Changing the interface of a minibinder against a thioredoxin family protein

The target is a thioredoxin family protein from Actinomycetota: MEITLQYFDGCPNWTTVERQLTELISGRPDLTLRRELVATAEQAERIGFRGSPSILVDGIDPFAYPNAPVGLACRIYATPAGPAGAPTKAQLREVLGDV

The starting minibinder is: MNAFEKYGIKAWATEHKKGGYMVHVEYPIPNPSPGDDDGPSESNQQTLYIWVPLPDKKKLSKKERRELIAKAIEKQRPRIDMVIEYREKQEQQQ

Co-folded model of the target and the binder:
Amino acid sequence: MEITLQYFDGCPNWTTVERQLTELISGRPDLTLRRELVATAEQAERIGFRGSPSILVDGIDPFAYPNAPVGLACRIYATPAGPAGAPTKAQLREVLGDV
Amino acid sequence: MNAFEKYGIKAWATEHKKGGYMVHVEYPIPNPSPGDDDGPSESNQQTLYIWVPLPDKKKLSKKERRELIAKAIEKQRPRIDMVIEYREKQEQQQ
Repeated sequence: MEITLQYFDGCPNWTTVERQLTELISGRPDLTLRRELVATAEQAERIGFRGSPSILVDGIDPFAYPNAPVGLACRIYATPAGPAGAPTKAQLREVLGDV
Repeated sequence: MNAFEKYGIKAWATEHKKGGYMVHVEYPIPNPSPGDDDGPSESNQQTLYIWVPLPDKKKLSKKERRELIAKAIEKQRPRIDMVIEYREKQEQQQ
């Protein structure tokens, strides 16, 4: 199962998610983490980039919601504590599933 | 009164190191931890960042920056509305 972390330069939220994903996949040889820098508006449109950070699980965004815009913007996630710039660690664990 | 004025949402732009501008859309947090507890500090303002690249590191006039900010907000409005809708629900539950 391949996890892709998409981000852009200047978004402050992706580094925390990178750290949490690295921790969650530790000891899980079935999981690999790949990073994808989104550097241009054209690239964001081409790949359908829904904001930084985005997390794809085998190419599918488990946090997708209707009308999420494409663009070089920080992403807003719905969490139990309200809107935030990243999912909680528990939300990340849930989308990674069990081995 | 529009939602930006009601919730004190502010926007401005700064130059991005890789060219163009970073638009900041700042939401004051309605004080989810006023300080009586040691609970997690979510008391800071929340800021949405939107990068608007420009191909030649062009500097914009004050009027051009306002237009850039307005266009960026319009394109990314669903993200902003998610925060506004959350705040409206909190208000209804008072």

All structures and binding effects here are model predictions, so experiments might show something different.

1. The L48K/R79V mutant, modelled with the target, seems a weaker binder than the reference (the best design so far, here the starting one). Binder L48 rests against target C74 and I76, whereas lysine hydrogen-bonds to the C74 backbone. Valine keeps R79's contact with target P69 but cannot make its hydrogen bonds to the R50 and P69 backbones. The binder shifts and lets go of target D9. Either change could be responsible.

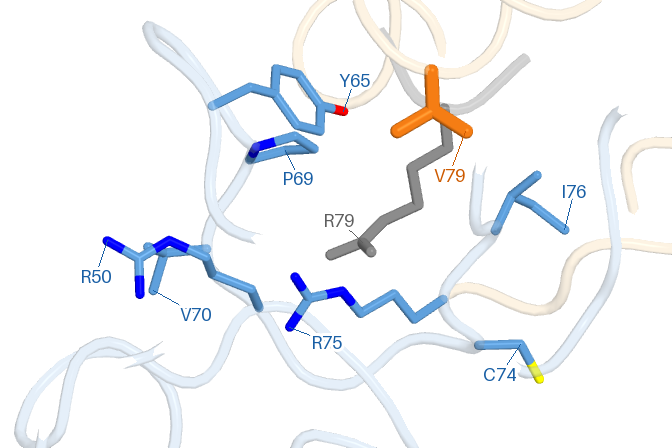
R79V near target R50, P69 and I76, with the old side chain gray, the new one orange and target residues blue. Only one of the repeated predictions is pictured each time, with dashes for its possible hydrogen bonds; the description keeps to bonds found in a majority of the models.

2. For predicted binding, L48F is inconsequential. Phenylalanine on the binder's third strand meets target C74 and I76 just as leucine does, suggesting that either hydrophobic side chain serves. Leucine stays.

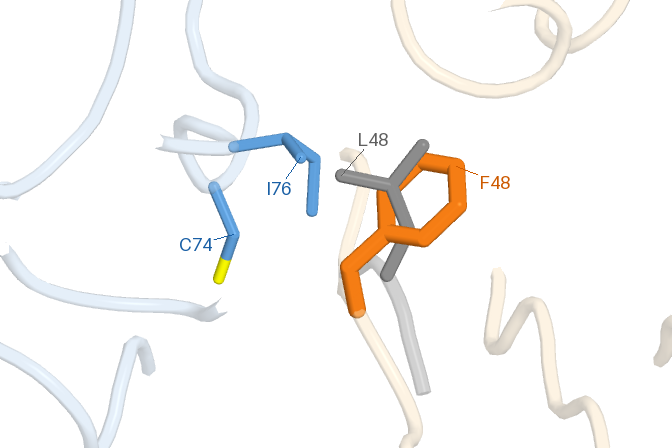
L48F beside target C74 and I76.

3. I50M/P78Y is expected to weaken the complex greatly. In the reference, I50 on the third strand touches target A73, and P78 in the second helix touches target P69. The new side chains may crowd these spots, but the mutant cannot be placed reliably, so its contacts offer no explanation.

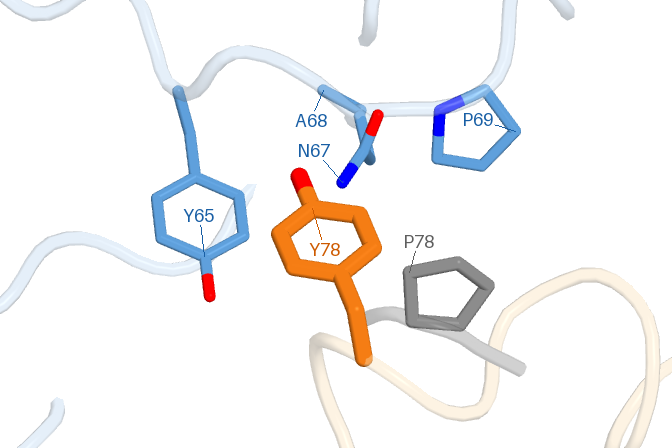
P78Y with target Y65, N67, A68 and P69.

4. Against the reference, Q46F/W51Y loses on predicted affinity. On the binder's third strand, F46 trades a hydrogen bond to the target P83 backbone for packing against I76, A84 and G85. Binder Y51 keeps the backbone pairing with target L72 and the contact with F8, but the smaller ring misses A39. The two effects cannot be separated.

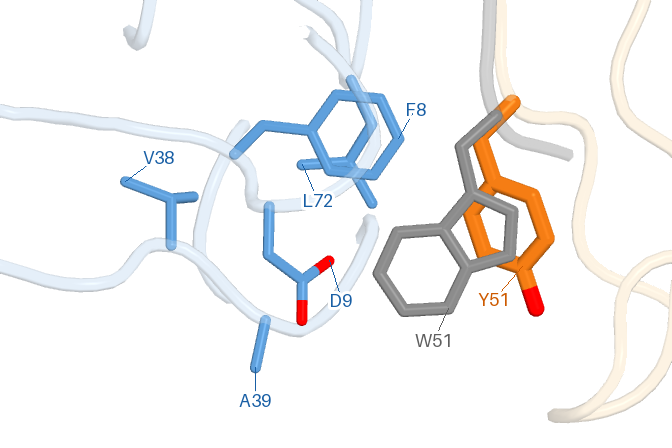
W51Y with target F8, A39 and L72.

5. In the I50L/R79L mutant, computed binding is weaker than in the reference. The changes reshape the side chain facing target A73 and remove the arginine that hydrogen-bonds to target R50 and P69. No dependable binding geometry emerges, leaving the cause open.

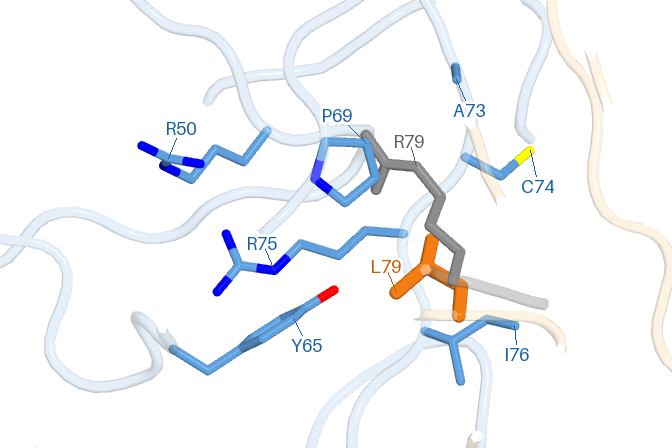
R79L among target R50, P69, A73 and I76.

6. It seems from the model that H16R/Y86Q binds about as strongly as the reference. On the binder's first strand, R16 replaces a hydrogen bond to the target D9 backbone with a salt bridge to its side chain, and also touches F8. In the second helix, Q86 keeps target P83 and exchanges G82 for A78. These look like even trades, and neither is kept.

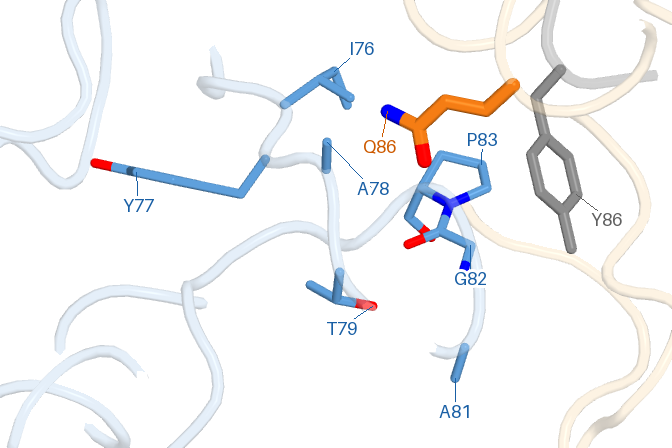
Y86Q near target A78, G82 and P83.

7. The G39Y/S41F mutant, modelled in the complex, appears to be a stronger binder. Neither original loop residue holds steadily to the target. Now Y39 lies against target A81 and A84, and F41 against target N13, G85 and A86. Small alanines and glycines plausibly leave a surface that aromatic rings can cover. Binder Y27 and I29 also gain contacts, with target I76 and P83 respectively. Both changes enter the reference.

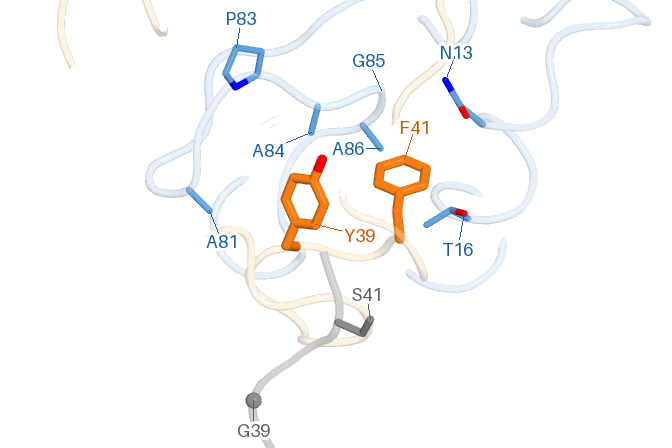
G39Y and S41F near target N13, A81, A84, G85 and A86, with the old binder laid onto the new pose.

8. For binding, I50V is predicted to be beneficial. Valine, one carbon smaller, still touches target A73, while binder K75, P78 and R79 gain contacts with target P69, N67 and R75 respectively. Trimming the strand residue may let the second helix settle closer. This mutant becomes the reference.

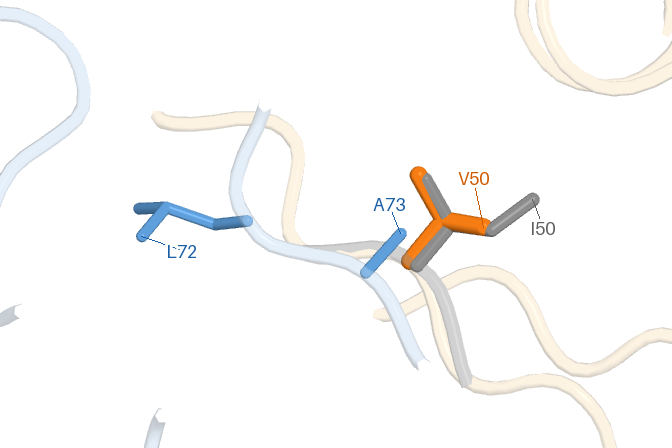
I50V beside target L72 and A73.

9. P40W/Q76E is expected to weaken the complex. Binder P40 sits against target T16, but tryptophan finds no lasting partner, and neighbouring F41 loses its hold on target N13, G85 and A86. In the helix, E76 touches target P69, which glutamine only grazes. Proline's rigidity may position the loop, although the paired change prevents a firm conclusion.

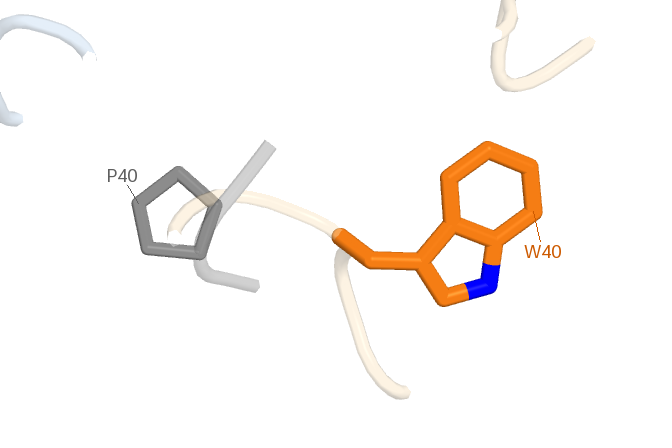
P40W, with the old binder laid onto the new pose and no target residue near enough to draw.

10. Against the reference, R79M ties on predicted affinity. Methionine gives up arginine's hydrogen bonds to the target backbone at R50, P69 and C74, but retains packing with P69, R75 and I76 and adds Y65 and A68. Broader contact from a long, flexible side chain apparently compensates. Arginine stays.

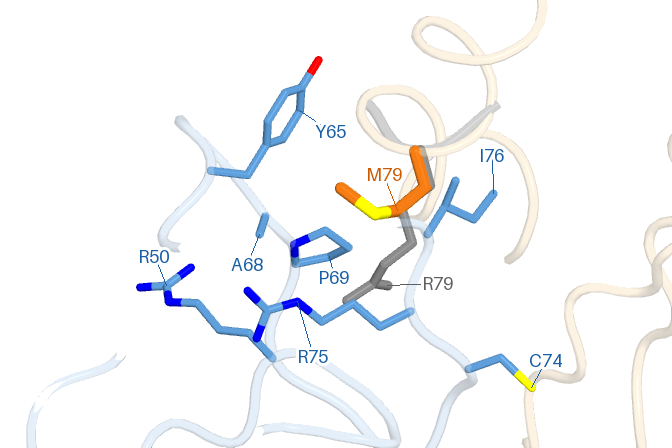
R79M among target Y65, A68, P69, R75 and I76.

11. In the H16Y/D38N mutant, modelled binding is stronger than in the reference. Binder H16 by now has no stable contact, and tyrosine only brushes target F8, D9 and G10. In the binder loop, D38 grazes target T88, and asparagine extends this light touch to T79, P80 and A81. The gain may be indirect: binder K18 regains a salt bridge with target D9, and binder Y27 meets target P83 and hydrogen-bonds to its backbone. Both changes are carried forward.

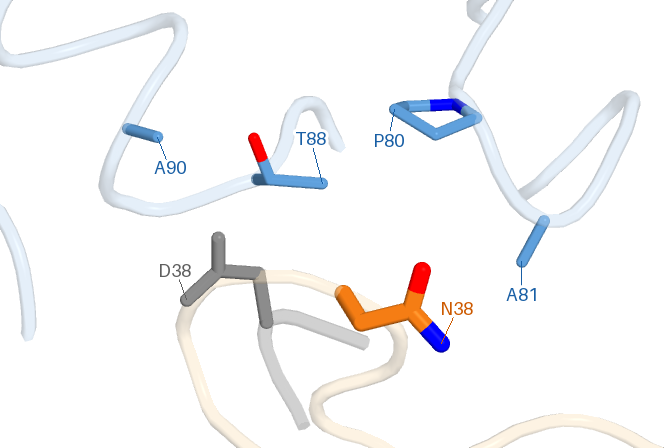
D38N near target P80, A81, T88 and A90.

12. The prediction suggests that F41D binds far less strongly than the reference. The ring covers target G85 and A86, whereas aspartate makes no persistent contact, probably because this uncharged patch offers little to repay taking a carboxylate out of water. Binder Y27 also leaves target P83, and binder D36 loses its salt bridge with target R19.

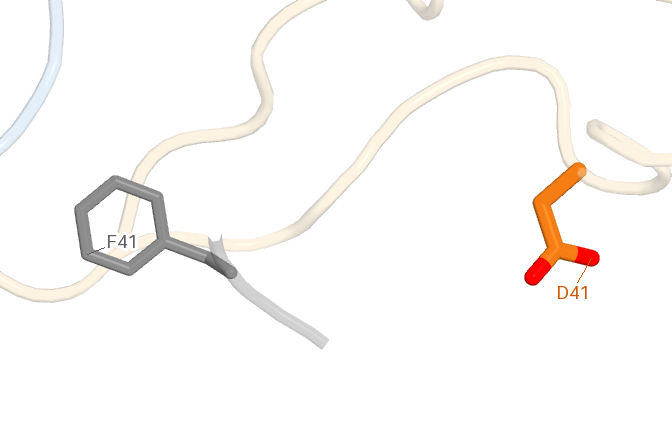
F41D, with the old binder laid onto the new pose and no target residue within drawing range.

13. Modelled with the target, K18H/I29W seems a much weaker binder. Both changes lie in loops. Histidine, shorter and mostly neutral, loses lysine's salt bridge with target D9. Tryptophan presses against target G82, P83 and A84, a stretch that isoleucine only skims, but binder Y27 loses target I76 and its hydrogen bond to P83. The added packing apparently cannot offset these losses.

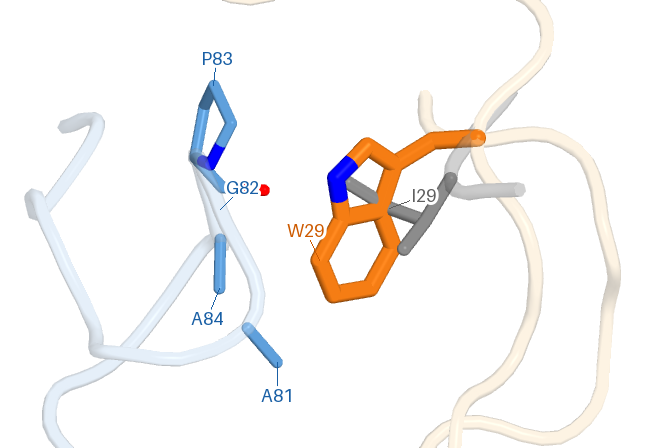
I29W beside target A81, G82, P83 and A84.

14. For predicted binding, R79V alone is very harmful. Valine still touches target P69 and I76, but loses R75 and the hydrogen bonds to the target backbone. The links from binder Y27 to target P83 and from binder D36 to target R19 also break. Since methionine is tolerated in an earlier reference, valine's short, branched shape is a likelier problem than its lack of charge.

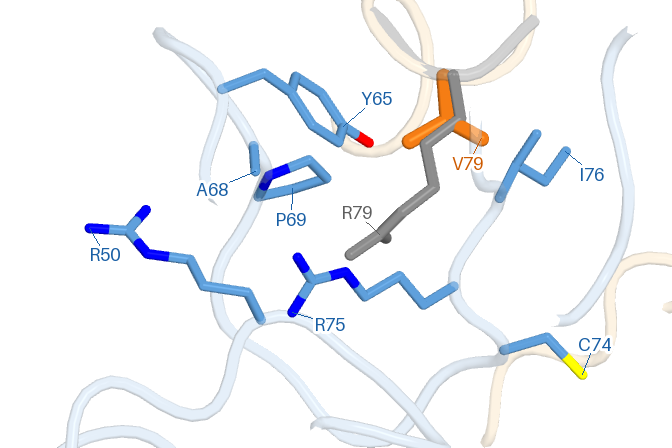
R79V with target R50, P69, C74, R75 and I76.

15. Against the reference, Y27H/F41Q loses heavily on computed affinity. On the binder's second strand, Y27 spans target I76 and P83, while histidine merely grazes I76. Glutamine fails to replace F41 on target G85 and A86. The binder shifts, and its D36 parts from target R19 and K89. Both changes remove a large ring from the interface, and both may contribute.

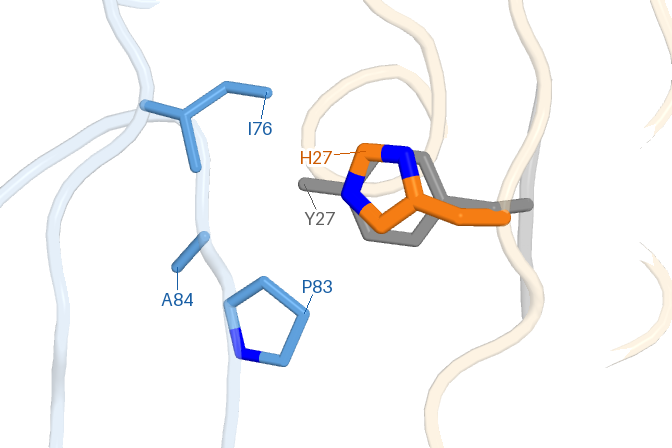
Y27H near target I76, P83 and A84.

16. In the I29Y/Q46F mutant, predicted binding is far weaker than in the reference. Binder Y29 gains a hydrogen bond to the target P83 backbone as Y27 loses its own, suggesting competition for one site. Binder F46 touches target I76 and G85, but gives up glutamine's contact with A84 and hydrogen bond to the G85 backbone. Neither change is tested alone.

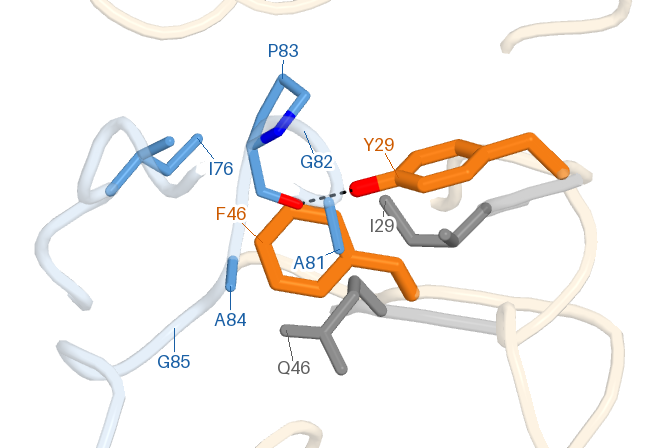
Q46F and I29Y with target I76, P83, A84 and G85.

17. It appears from the model that Y27F binds much less strongly than the reference. Only a hydroxyl is removed, yet the hydrogen bond to target P83 and the ring's packing against I76 and P83 all disappear. Binder D36 again separates from target R19 and K89. The hydroxyl probably anchors the ring and may help seat the following loop.

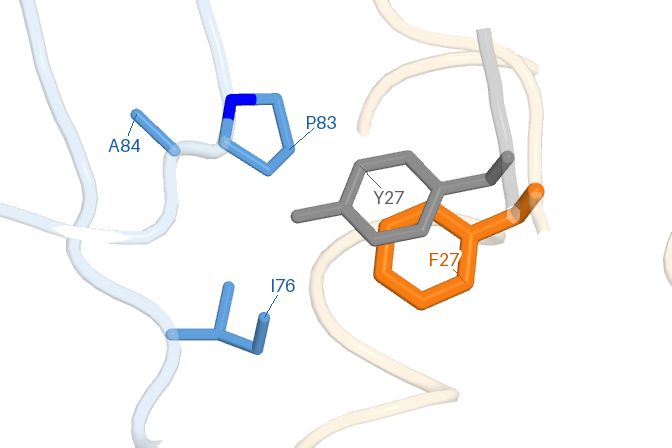
Y27F beside target I76, P83 and A84.

The best design is mutant 11, which carries H16Y, D38N, G39Y, S41F and I50V and is predicted to bind far better than the start: MNAFEKYGIKAWATEYKKGGYMVHVEYPIPNPSPGDDNYPFESNQQTLYVWVPLPDKKKLSKKERRELIAKAIEKQRPRIDMVIEYREKQEQQQ

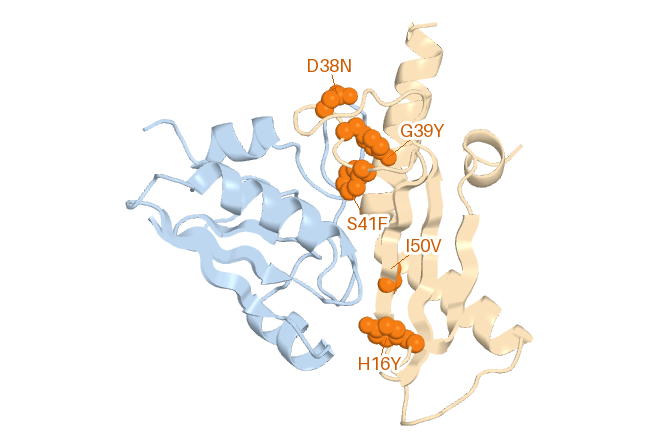
The final complex, with the target pale blue, the binder pale orange and side chains that differ from the start as orange spheres.

The predictions favor a binder whose third strand pairs with the target backbone, binder Y49 with target C74 and binder W51 with target L72. On that strand, position 48 accepts leucine or phenylalanine, and position 50 prefers valine to isoleucine opposite target A73. In the second helix, position 79 calls for a long side chain, arginine or methionine, that reaches target P69, R75 and I76.

They also favor aromatic cover for target residues A81 to A86, supplied by binder Y39, F41 and Y27, the last with its hydroxyl bonded to the target P83 backbone. Salt bridges from binder K18, D36 and D37 to target D9, R19 and R93 respectively complete the modelled interface.

The clearest things to avoid in the binder are losing the Y27 hydroxyl, placing aspartate at 41 and shortening residue 79 to valine. Paired changes also argue, less firmly, against large rings at 29, 40 and 46 and against replacing K18. A new contact seems of little use when it comes at the cost of those already holding the binder in place.